Substitutions in a nanobody modelled against a bacterial glutaredoxin

The target is a bacterial glutaredoxin family protein: MKSKVTIYSRHGCHLCDVMKDQVVQIQSDLQFTIEIIYIDKNIELEEKYGEQVPVIMIDGDIHDFFKLNETRFRKALTS

The starting nanobody, numbered sequentially along its chain: QVQLQESGGGLVQPGGSLRLSCAASGRTFDIYRMSWFRQAPGKEREFVATANWDDGDTFYADSVQGRFTVSRDNAKNTVYLQMNSLKPEDTAVYYCAIDTLVNGYTLRQYWGQGTQVTVSS

All structures and binding effects here come from computation rather than measurement.

The first variant combines Y32F and N103F. In CDR1, Tyr32 hydrogen-bonds to target Asp64 and rests against Arg72, while Asn103 in CDR3 grazes target Lys75. Against the starting design, our initial reference, the pair likely loses heavily on binding. No reliable pose emerges. Losing the tyrosine hydroxyl may matter, but so may the added bulk at 103.

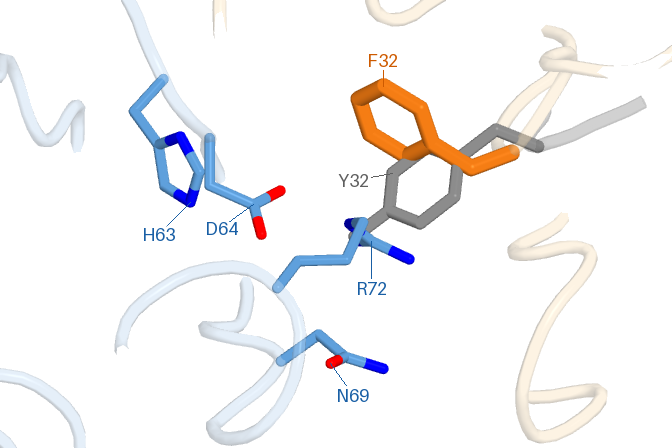
Y32F beside target Asp64 and Arg72, with the old side chain gray, the new one orange and target residues blue. These views use one predicted model apiece and draw its polar contacts as dashes; the text counts only contacts that most of the models share.

Next come R33Y and Y105R. Arg33 in CDR1 forms a salt bridge with target Asp64 and touches Phe65; Tyr105 in CDR3 lies against target Lys75, Ala76 and Ser79. Predicted affinity increases, and this variant becomes the reference. Tyr33 hydrogen-bonds to target Asp64 and the Phe65 backbone, while Arg105 lies along target Ile58 and pairs with Asp59. Either new set of polar contacts could explain the gain.

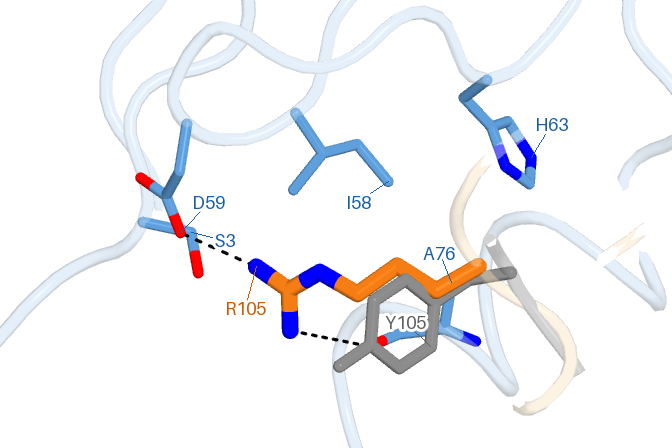
Y105R near target Ile58, Asp59 and His63, with the old binder laid onto the new pose.

G104T and R105Y alter Gly104, which skims target His63, Arg72 and Ala76, and Arg105, the partner of target Asp59. For this variant, computed affinity declines. Thr104 reaches target Lys75 and Tyr105 keeps a backbone hydrogen bond to His63, but a neutral ring cannot replace the salt bridge, a plausible cost.

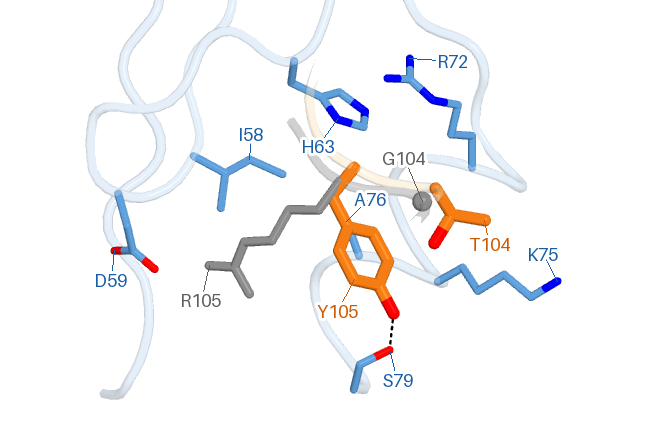
R105Y and G104T near target Asp59, His63, Arg72 and Lys75.

L101I and T106I change two CDR3 residues that touch target Arg72 and Asp61, respectively. The prediction is a decline from the reference. Ile101 still meets Arg72, but Ile106 lies against target His63, Asp64 and Phe65 in a shifted pose. Binder Tyr33 loses both hydrogen bonds, which may outweigh the new packing.

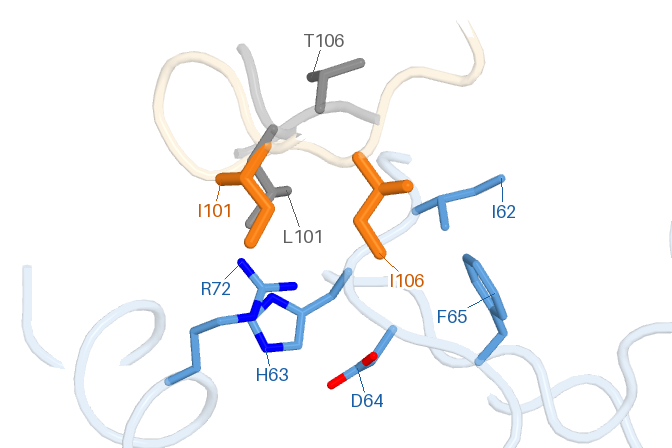
T106I and L101I near target His63, Phe65 and Arg72, with the old binder laid onto the new pose.

G104D puts a side chain on the glycine that barely reaches target Arg72 and its neighbors. Against the reference, it likely wins on binding and is carried forward. Asp104 forms salt bridges with target Arg72 and Lys75. These basic residues sit one helical turn apart, so a single carboxylate can plausibly complement both.

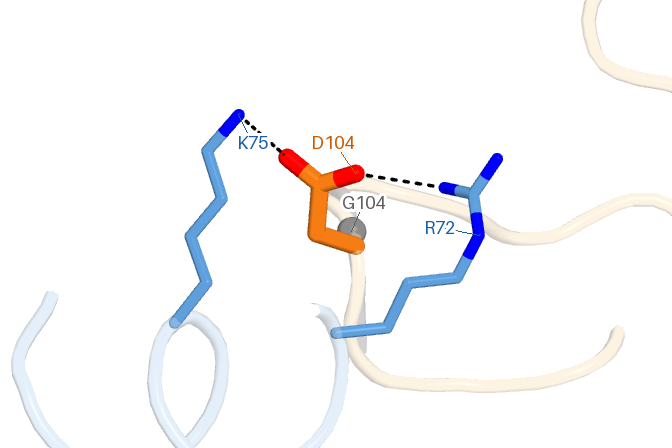
G104D with target Arg72 and Lys75.

T106S and Q109R change Thr106, resting on target Asp61, and Gln109, a CDR3 residue with no persistent contact. Modelled affinity is maintained, and the reference stays. Ser106 keeps the Asp61 contact, and Arg109 only brushes target Gln52 and Phe65. Binder Asp104 loses its bridge to Arg72 at no apparent net cost.

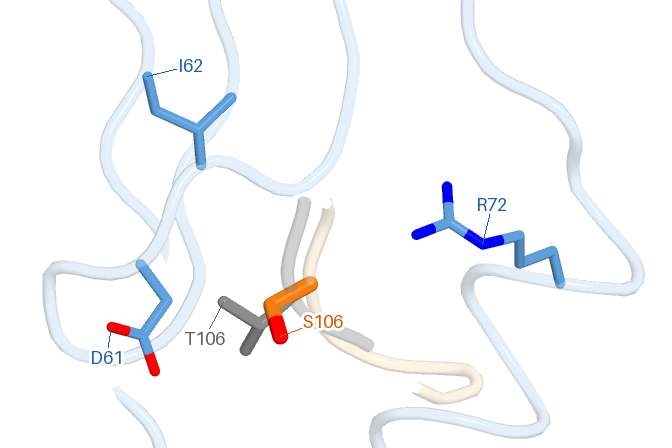
T106S near target Asp61, Ile62 and Arg72.

Y32K and L107F replace Tyr32, bonded to target Asp64, and CDR3 Leu107, which contacts target His63 and Phe65 and pairs backbone to backbone with Ile62. Predicted affinity declines sharply. Lys32 hardly reaches Asp64 despite its opposite charge, Phe107 lacks the backbone bond, and binder Asp104 loses both salt bridges. The damage could stem from either substitution.

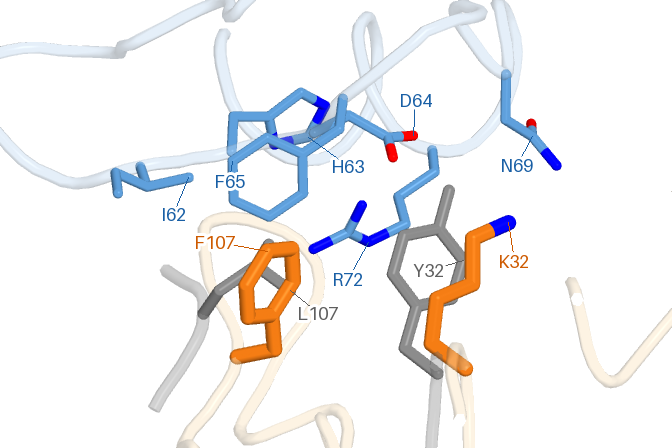
L107F and Y32K near target Ile62, Asp64, Phe65 and Arg72.

Y33F removes only the hydroxyl from the tyrosine that bonds to target Asp64 and the Phe65 backbone. The computed result is weaker binding than the reference. The ring still sits on Phe65, but both hydrogen bonds vanish, suggesting that this position needs a polar tip as well as an aromatic surface.

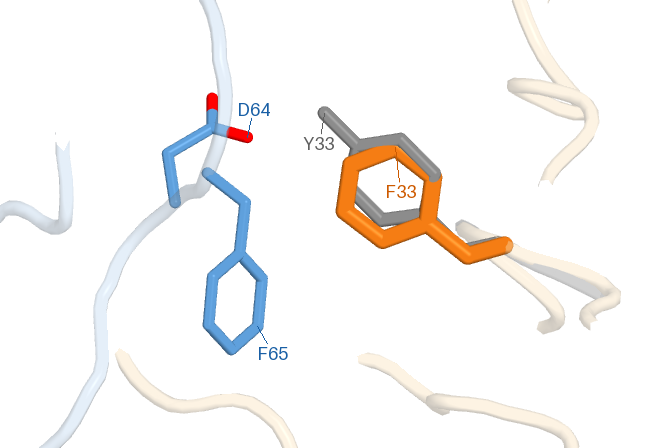
Y33F with target Asp64 and Phe65.

T106S alone trims a methyl group from the threonine beside target Asp61. Against the reference, it likely ties on binding and is not kept. Serine makes the same contact, so the methyl seems dispensable.

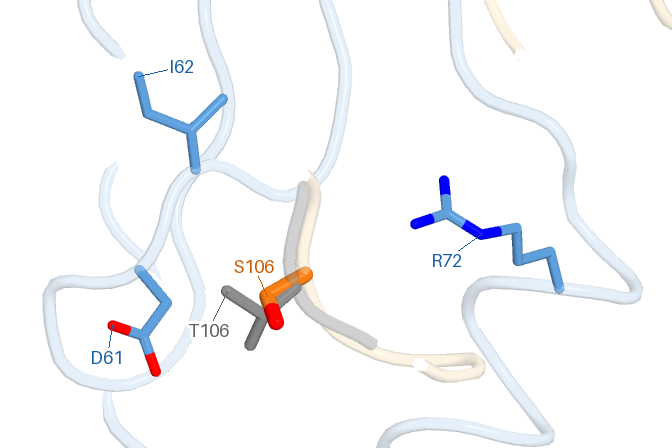
T106S beside target Asp61, Ile62 and Arg72.

N103G and Q109R change two CDR3 residues without lasting target contacts. Expected affinity is maintained, leaving the reference in place. Gly103 makes no stable contact and Arg109 merely grazes target Gln52 and Phe65, so little appears to be gained or lost.

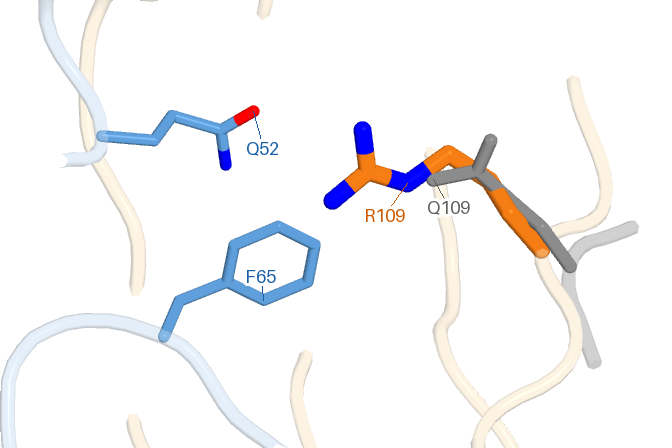
Q109R near target Gln52 and Phe65.

F59L and L107M replace Phe59 in CDR2, which lies on target Phe66 and Lys67, and Leu107, paired with target Ile62. Modelled affinity declines steeply. Leu59 touches target Leu15 and Phe66 but leaves Lys67. Met107 keeps the backbone bond and extends to target Asp64, while binder Tyr32 loses its hold on that aspartate. Both disturbances may contribute.

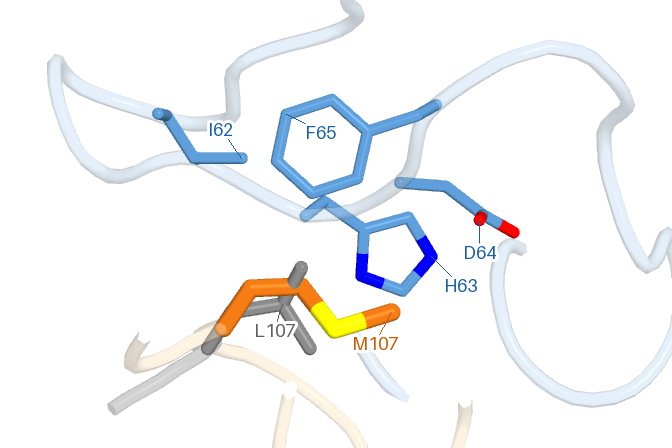
L107M near target Ile62, His63, Asp64 and Phe65.

F59N swaps the ring covering target Phe66 and Lys67 for a small amide. The prediction is a large decline from the reference. Asn59 retains only the Phe66 contact. A short polar group is probably a poor cover for an aromatic ring and the hydrocarbon stem of a lysine.

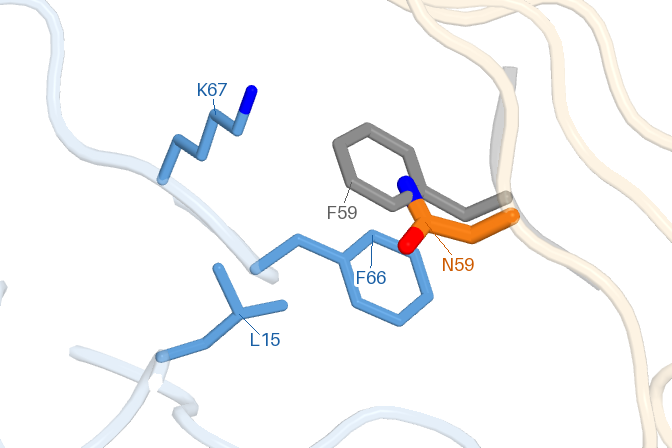
F59N with target Leu15, Phe66 and Lys67.

Y33F and F59L together alter the tyrosine bonded to target Asp64 and the ring on target Phe66 and Lys67. Against the reference, the pair likely loses on binding. Phe33 lacks its hydrogen bonds and Leu59 again misses Lys67. The loss resembles that of Y33F alone, hinting that leucine is tolerated better than asparagine at 59, and that F59L does not by itself explain the steep drop with L107M.

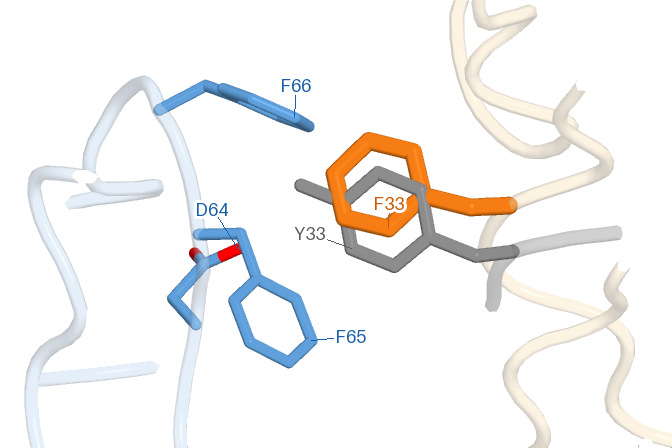
Y33F beside target Asp64, Phe65 and Phe66.

Q109R alone lengthens a glutamine that has no regular target partner and gives it a positive charge. Predicted affinity is maintained, and the reference is unchanged. The arginine skims target Gln52 and Phe65, apparently too loosely to help.

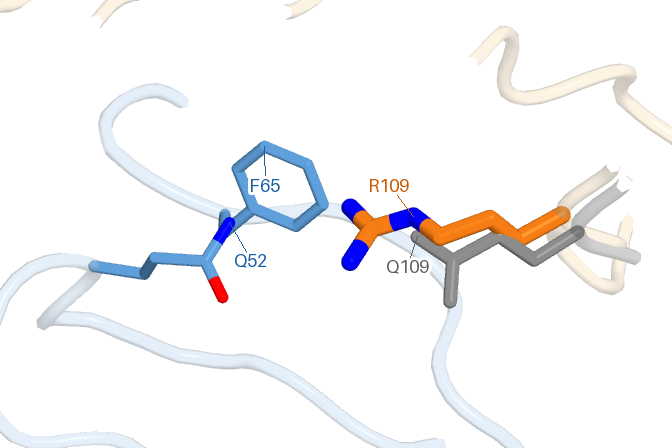
Q109R beside target Gln52 and Phe65.

F29S joins Q109R in the next variant; neither Phe29 in CDR1 nor Gln109 holds a target contact. Computed affinity improves, and this becomes the reference. Arg109 now hydrogen-bonds to target Gln52, and binder Tyr32 to Arg72, although binder Asp54 and Asp104 lose their bridges to that arginine. Since Q109R alone ties, F29S appears to matter, at least in this pairing. Ser29 has no steady contact to explain this, but it may alter how CDR1 sits.

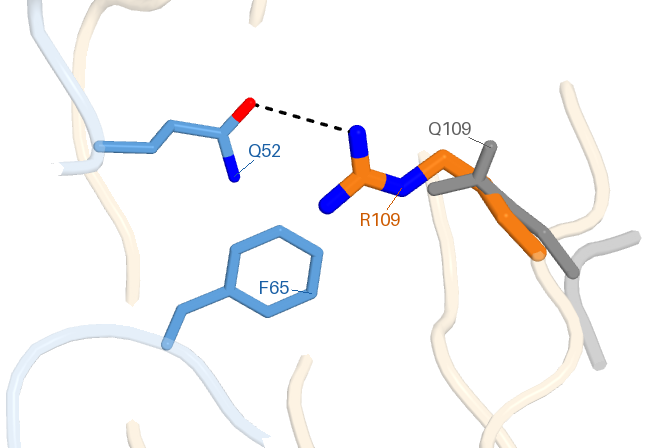
Q109R with target Gln52 and Phe65.

D99P and R105S replace Asp99 in CDR3, which just reaches target Phe65, and Arg105, which engages target Ile58, Asp59 and His63. The prediction is a severe decline from the reference, with no dependable pose. Proline may distort the loop, and serine cannot form a salt bridge, but the two effects cannot be separated.

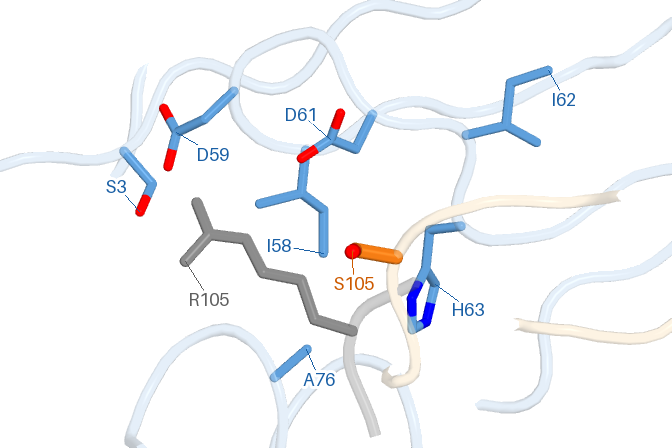
R105S near target Ile58, Asp59 and His63.

The best design overall carries F29S, R33Y, G104D, Y105R and Q109R. It has a confidently modelled interface and is predicted to bind far better than the start: QVQLQESGGGLVQPGGSLRLSCAASGRTSDIYYMSWFRQAPGKEREFVATANWDDGDTFYADSVQGRFTVSRDNAKNTVYLQMNSLKPEDTAVYYCAIDTLVNDRTLRRYWGQGTQVTVSS

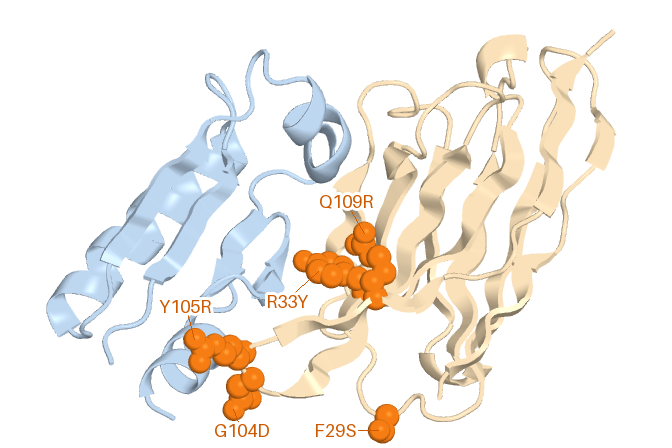
The whole final complex, with the target pale blue, the binder pale orange and side chains that differ from the start as orange spheres.

The predictions favor a binder that covers target Phe65 and Phe66 with nonpolar surface and satisfies the charges around them. Single substitutions give the clearest support: tyrosine at binder position 33 for target Asp64 and Phe65, a large hydrophobic group such as phenylalanine at 59 for Phe66 and Lys67, and aspartate at 104 for the basic helix. There the Lys75 salt bridge persists, while the one to Arg72 seems expendable.

Paired substitutions more tentatively favor Tyr32 beside target Asp64 and Arg72, Arg105 opposite Asp59, Leu107 along the Ile62 strand, and Ser29 together with Arg109. Position 106 accepts serine or threonine. The predictions argue against removing the hydroxyl at 33 or placing a small polar residue at 59. They also counsel caution with replacing Tyr32 or Arg105, putting proline at 99, or adding bulk at 106 or 107, since extra packing may come at the expense of hydrogen bonds elsewhere.